# Mutating a minibinder against an ArsR family regulator

The target was an ArsR family transcriptional regulator from Pseudomonadota.

Target sequence: MDIDRLLPPESAAQAFAALGSEPRLEVIRALVRAGPEGLPVGALQERLGIAASTLSHHLRFLAAADLLSQERQGRSLICRARFANIEALAHFLHAECCADAAGQAHEAHSGCGASPSLPVSPVSKETAR

Starting binder sequence: SASASSRVYSGEQLRGALALLYLLAVRRGDDTPESRAAVREAMRSVPDRPLTRREFARTAARRWPRRVGEPFEAVLRRLLR

Predicted structure:
Amino acid sequence: MDIDRLLPPESAAQAFAALGSEPRLEVIRALVRAGPEGLPVGALQERLGIAASTLSHHLRFLAAADLLSQERQGRSLICRARFANIEALAHFLHAECCADAAGQAHEAHSGCGASPSLPVSPVSKETAR
Amino acid sequence: SASASSRVYSGEQLRGALALLYLLAVRRGDDTPESRAAVREAMRSVPDRPLTRREFARTAARRWPRRVGEPFEAVLRRLLR
Repeated sequence: MDIDRLLPPESAAQAFAALGSEPRLEVIRALVRAGPEGLPVGALQERLGIAASTLSHHLRFLAAADLLSQERQGRSLICRARFANIEALAHFLHAECCADAAGQAHEAHSGCGASPSLPVSPVSKETAR
Repeated sequence: SASASSRVYSGEQLRGALALLYLLAVRRGDDTPESRAAVREAMRSVPDRPLTRREFARTAARRWPRRVGEPFEAVLRRLLR
């Protein structure tokens, strides 16, 4: 199974956008810290100190991006981070970040990071803006 | 639309990439007030303009907060193993 190449670019883009908000990051962070058992939505709200409608909006956005799940258990709605999907995003990011050197990472330290040993700005990047 | 151009990335998506790397550290238990603040600061510094795939990769690598500890590549490689 090629799990590292299964994530569609549209799905990855949506998930990155969903994570790119400090308030939404705080929601997901709380669920990652809670581990596989997750948290009831009331406990999550209490930890975050935000209005219920605000949390509901964040949860809907994050769930649409497959970053968390919500499951009714009796009177409680249990929220859980979907860490397998978070890991799939990490794999996607690695492919986008490092795969431009496909099959050749080179001896230079400039694979996925900026290298101070050479100008990291090719002449074409100096174009005025 | 979020995915009409797969080769252009928004600042929001780049902020999401930084957030992702932080969440991987949180899962490992590397969640300190310092790392949390550093990631938030890094997210706020991301330009609000469209980025090419290559600019996206370079900016994500450059914006990783060194105060969190592990370099961007090392964290990613370990978690993709």

All structures, and every gain, loss or lack of change described here, were computed rather than measured.

## The binder's loops and first helix

The first mutant of the binder carried D30E and P65Q, and its predicted affinity was about unchanged. Neither loop position made lasting contact with the target before or after mutation. The starting sequence remained the best design so far.

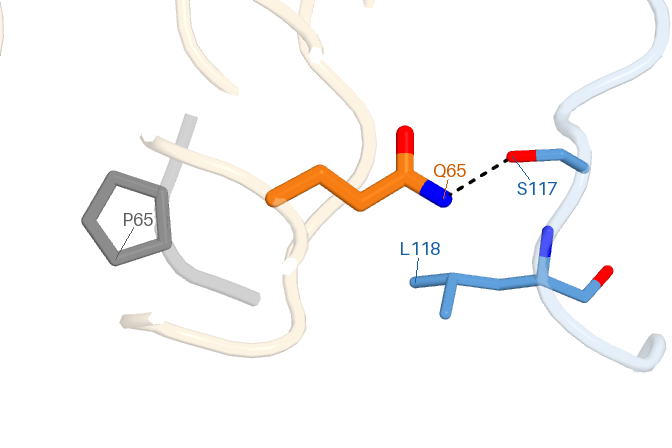
P65Q is shown with target S117 and L118, with the old side chain in gray, the new one in orange and target residues in blue. These views use one predicted model apiece and draw its polar contacts as dashes; some don't hold up in repeat predictions, and the text doesn't count them.

Q13F, L20F and D31N together gave a much lower predicted affinity. In helix 1, binder Q13 had lain against target A13, F16 and A17, whereas F13 met only F16. Binder F20 kept leucine's hydrophobic partners and added target L19, but the binder shifted. In the following loop, the neutral N31 traded salt bridges with target R29 and R33 for a hydrogen bond to R29. Both crowding and lost charge may have contributed.

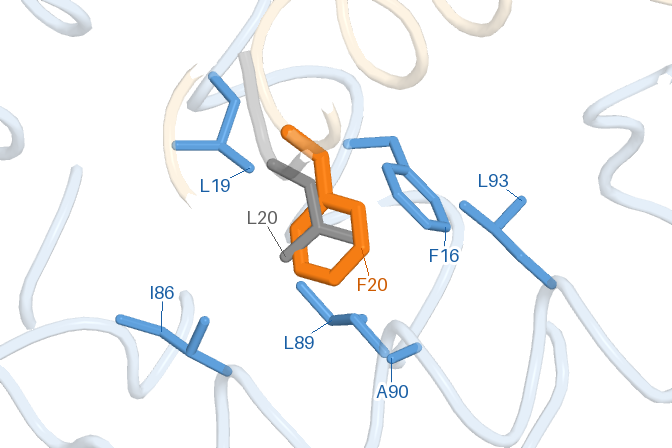
L20F is shown among target F16, L19, I86, L89, A90 and L93.

The mutant with G16V and E73W was far inferior by the score. In helix 1, valine pressed against target F16 and L19, which glycine had only grazed. In helix 4, tryptophan lost glutamate's contact with target C112 and its hydrogen bond to the G113 backbone. The binder moved, and its R15 left target G20, suggesting that glycine had allowed helix 1 a close approach.

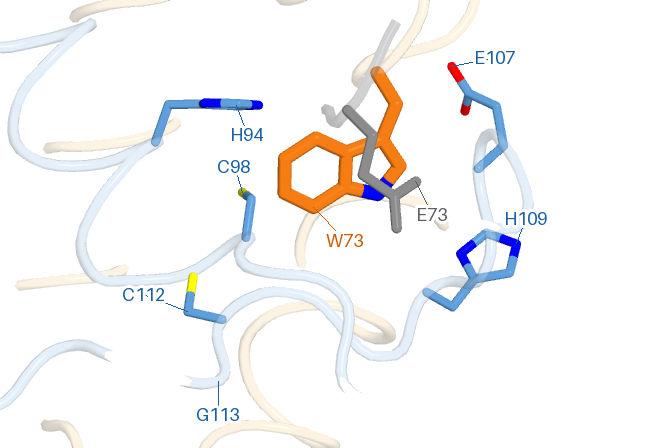
E73W is shown with target H94, C98, C112 and G113.

With Y9N, A17L and A19F, the binder was much less likely to bind, by the model. Its loop residue Y9 had hydrogen-bonded to target E96. In helix 1, binder A17 had rested against target F16 and L93, and binder A19 against target L19 and L25. The mutant could not be placed reliably, so overfilling of the two alanine sites was only a possible explanation.

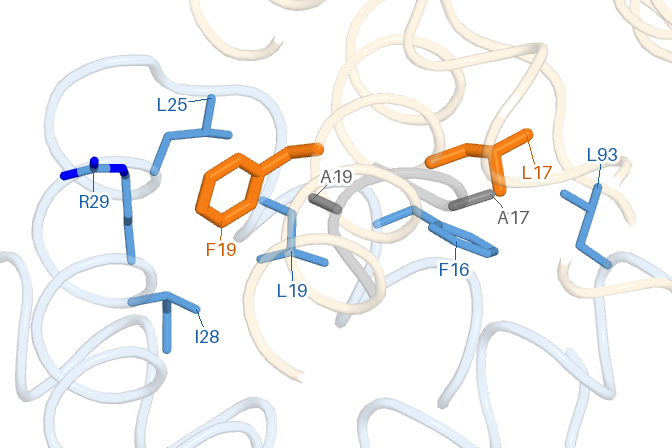
A19F and A17L are shown with target F16, L19, L25, I28, R29 and L93.

L20Y and L24K, both in helix 1, were predicted to be damaging. Tyrosine retained leucine's neighbors and hydrogen-bonded to the backbone of target A90, while lysine turned a marginal contact into a salt bridge with target E87. However, the binder shifted and its Q13 lost target A13. The new polar bonds apparently did not repay the disturbed fit.

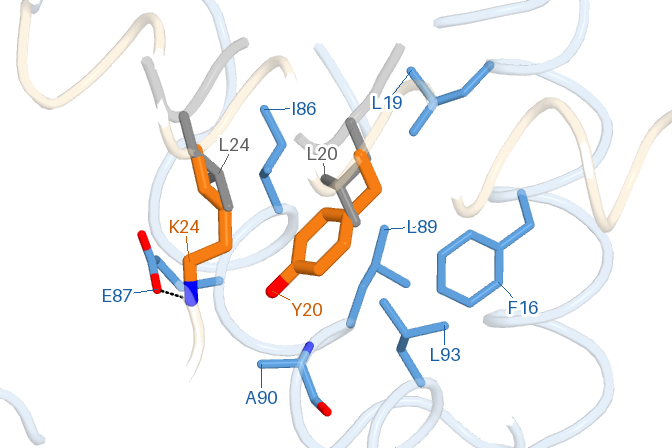
L20Y and L24K are shown with target F16, I86, E87, L89, A90 and L93.

Predicted affinity was far lower for the combination of A19L, R40N and A61T. Binder L19 met target G20 and L25, where alanine had met L19 and L25. In helix 2, N40 lost arginine's salt bridges to target E22 and E26, while in helix 3, T61 gained target C97. The binder moved, and either the added bulk or the missing charge could have been responsible.

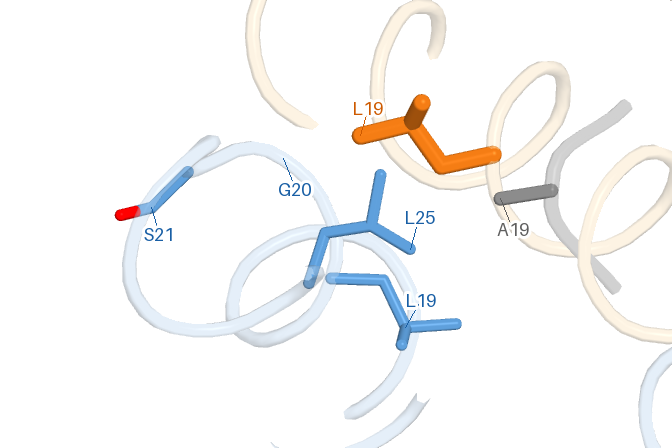
A19L is shown beside target L19, G20, S21 and L25.

Pairing L20Y with R27N was predicted to be severely damaging. Tyrosine hydrogen-bonded to the backbone of target I86 and A90 but lost L93 as the binder shifted. Further along helix 1, the short, neutral N27 lost arginine's contact with target F83 and its salt bridge to E87. Losing this anchor may explain why the mutant fared worse than the earlier one containing Y20.

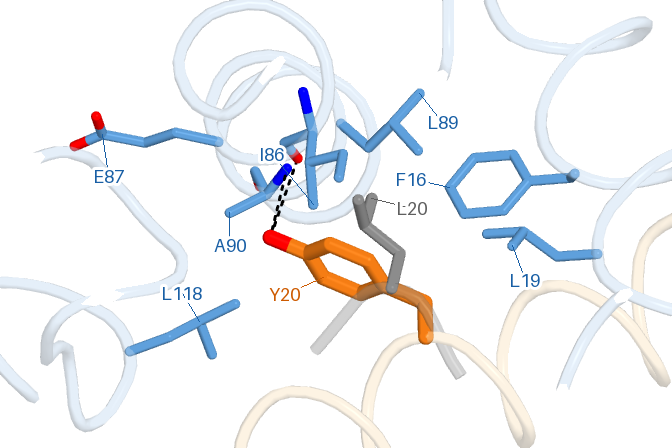
L20Y is shown among target F16, L19, I86, E87, L89 and A90.

L14V in helix 1 and E41A in helix 2 gave a higher predicted affinity. Neither position held a steady target contact in either form, so direct contacts did not explain the gain. Elsewhere, binder Q13 acquired a hydrogen bond to the backbone of target A13, and target F16 now met binder F56 instead of L20. Both mutations were carried forward in the best design so far.

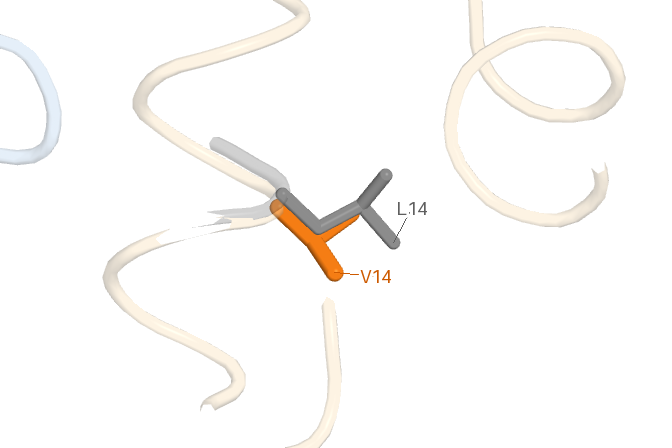
L14V is shown with no target residue close enough to draw.

## The charged rim and outlying loops

The mutant combining R27Y, R36K and R53H was inferior by the score to this updated design. Binder Y27 lay against target V32 and F83 but gave up the salt bridge to E87. In helix 2, K36 preserved the bridge to target E26. In helix 3, H53 replaced a bridge to target E96 with a hydrogen bond, and the shifted binder also lost the bridge from its R7 to that glutamate. Weaker charge pairing was a plausible cause.

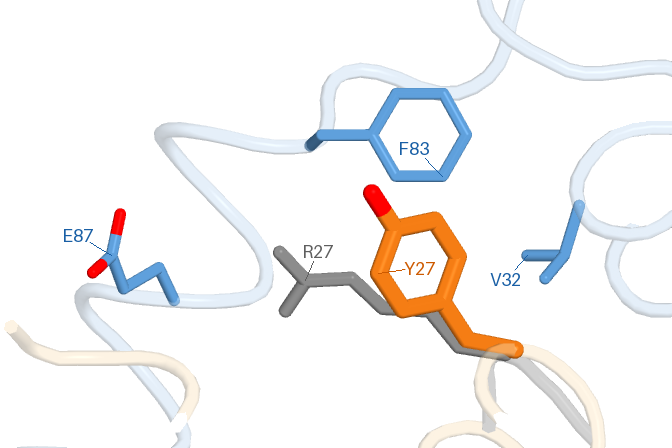
R27Y is shown with target V32, F83 and E87.

R53N with E73L made the design less likely to bind, by the model. Binder N53 offered target E96 only a hydrogen bond, and L73 lost the contact that glutamate had been making with target C98. The binder shifted, separating its L20 from target L93. Both replacements of R53 thus pointed to a need for positive charge, although neither was tested alone.

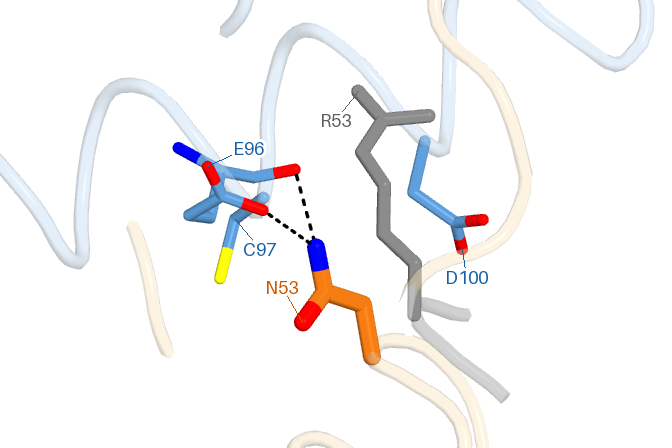
R53N is shown with target E96, C97 and D100, with the old binder laid onto the new pose.

A2P, D30E and R67Q were predicted to be tolerated. All three lay in loops and had no persistent target partner before or after, which fitted the neutral result even though the binder shifted. They were not retained.

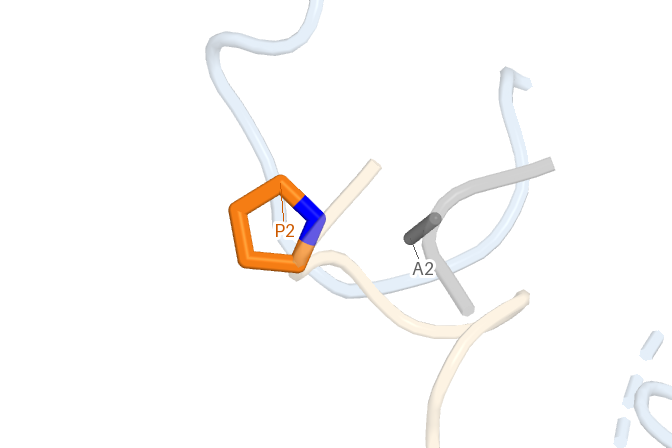
A2P is shown with the old binder laid onto the new pose and no target residue close enough to draw.

Predicted affinity stayed about level with E12N, R36K and R44A, and the best design so far was kept. In helix 1, N12 exchanged a salt bridge with target R24 for a hydrogen bond to the backbone of target A17. In helix 2, K36 still paired with target E26, whereas A44 lost the bridge to target E22. Some salt bridges therefore appeared dispensable.

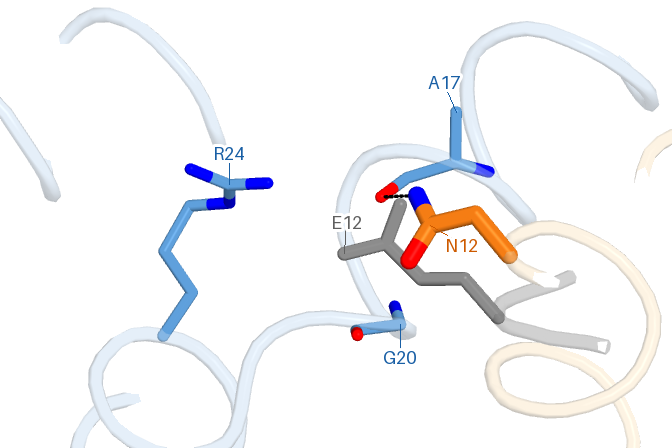
E12N is shown beside target A17, G20 and R24.

## The hydrophobic center

The helix 1 mutations L23V and L24F were about neutral by the score and were not kept. Binder L23 had reached target L19, L25, I28 and R29, while the shorter valine met I28 and I86. Binder F24 extended leucine's contact with target A90 to include I86 and E87. The larger side chain may have compensated for its smaller neighbor.

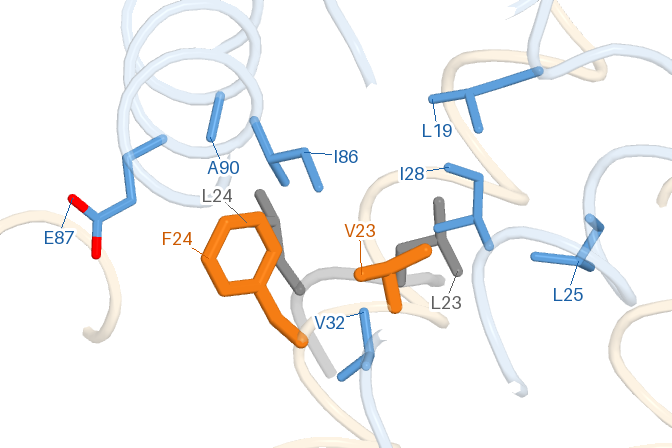
L23V and L24F are shown with target L19, L25, I28, I86, E87 and A90.

When L23V was combined with L20F instead, predicted affinity was much lower. Binder V23 retained only target I28. Binder F20 added target F16 and L19, yet binder Q13 lost its backbone hydrogen bond and binder M43 left target L25. Comparison with the previous mutant cast suspicion on F20, though V23 also lacked any support from F24 here.

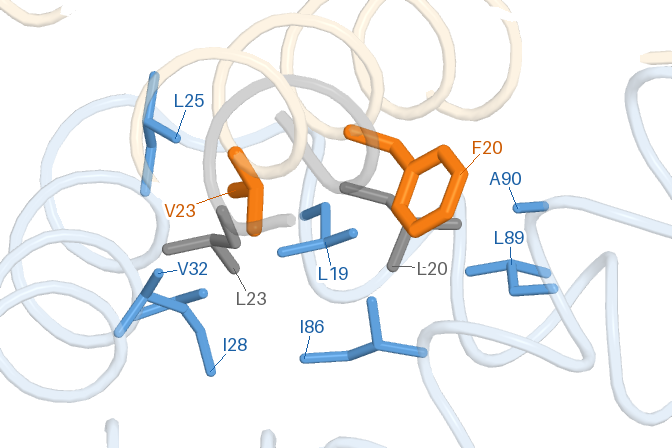
L20F and L23V are shown with target L19, L25, I28, I86, L89 and A90.

Together, F56Y, E73I and L80V were predicted to be damaging. In helix 3, Y56 kept target L93 but lost F16, perhaps because its hydroxyl suited that nonpolar surface poorly. In helix 4, I73 lost target C98, and the shorter V80 no longer reached target A90, H91 or H94. The binder shifted, consistent with a loosened hold by these two helices.

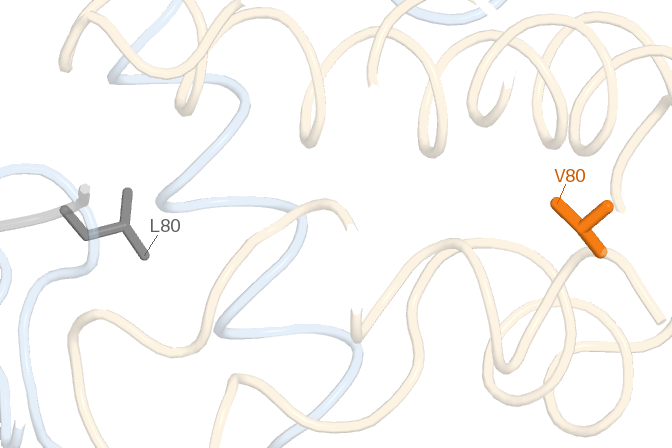
L80V is shown with the old binder laid onto the new pose and no target residue within drawing range.

A mutant bearing A2Y, L20F and R54E was less likely to bind, by the model. Loop position 2 remained without a target partner. Binder F20 added target F16, but its helix neighbors Q13 and A17 lost target F16 and L93, respectively. In helix 3, the charge reversal at position 54 removed a salt bridge to target D100. Again, a ring at position 20 seemed to gain contact at its neighbors' expense.

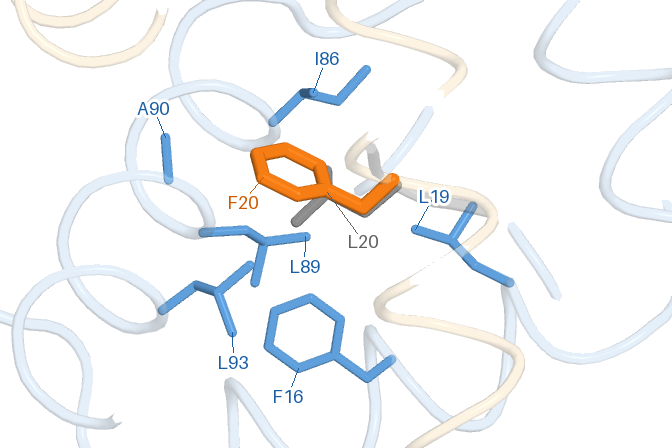
L20F is shown with target F16, L19, I86, L89, A90 and L93.

## The binder's third and fourth helices

R54H and F72L were predicted to be tolerated, leaving the best design so far unchanged. Binder H54 only brushed target D100, where arginine had formed a salt bridge, and L72 lost phenylalanine's contact with target C97. Neither interaction seemed essential. This added to the suspicion of F20 in the previous mutant, without excluding repulsion between binder E54 and target D100.

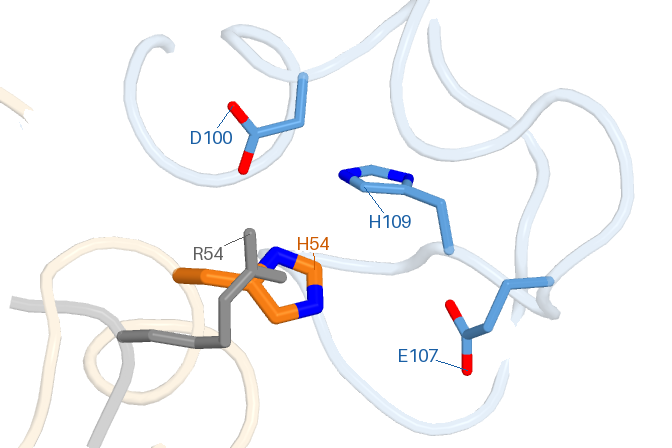
R54H is shown with target D100, E107 and H109.

A57V, R58E and R77E were predicted to be advantageous, and all were kept. In helix 3, valine maintained alanine's contact with target C97 and also reached E96, while position 58 had no steady partner in either form. In helix 4, E77 hydrogen-bonded to target H94, where arginine had made no lasting contact. Fuller packing and the new bond may both have helped, but no mutation was isolated.

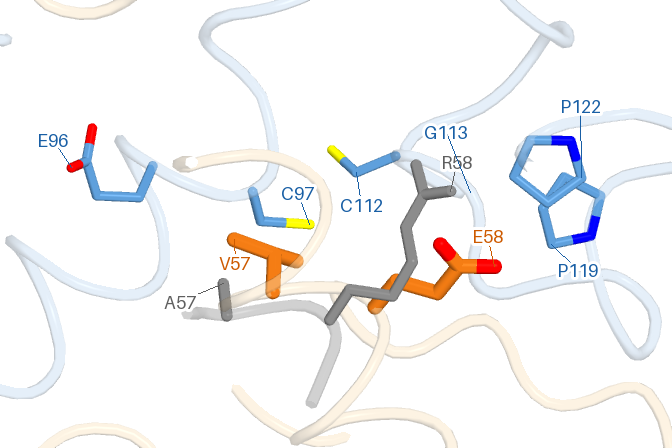
A57V and R58E are shown with target E96, C97, C112 and G113.

## The whole interface

The best design overall carried L14V, E41A, A57V, R58E and R77E. Its predicted affinity was far higher than that of the starting binder, and its interface was modelled with confidence.

Final binder sequence: SASASSRVYSGEQVRGALALLYLLAVRRGDDTPESRAAVRAAMRSVPDRPLTRREFVETAARRWPRRVGEPFEAVLERLLR

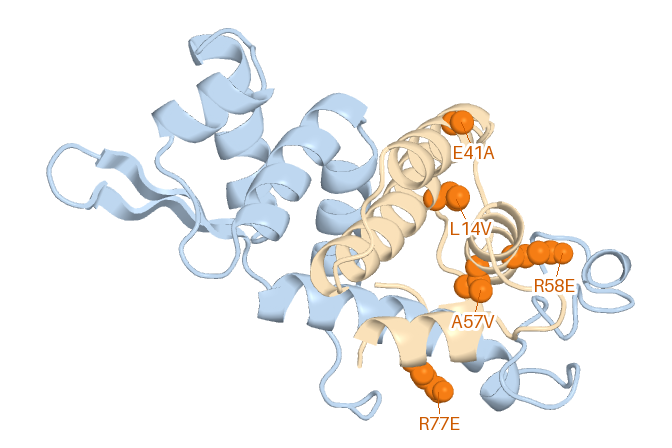
The final complex is shown with the target in pale blue, the binder in pale orange and side chains that differ from the start as orange spheres.

The predictions favored a binder whose first helix fitted closely against the hydrophobic surface around target F16, L19, L25, I86, L89, A90 and L93. That meant leucine at binder position 20, small residues at 16, 17 and 19, and nonpolar side chains at 23 and 24, supported by binder F56 and L80. Binder Q13 supplied a hydrogen bond to the target backbone.

Around this center, the favored designs kept binder R27 opposite target E87, binder D31 opposite target R29 and R33, binder R40 opposite target E22 and E26, and binder R53 near target E96 and D100. They also retained binder E73, and the best added V57 and E77 at the interface.

The changes to avoid, by these predictions, were aromatic rings at binder position 20, extra bulk at the small helix 1 sites, and removal of those charged anchors. Because the mutations always came in groups, each single-position preference remained an inference.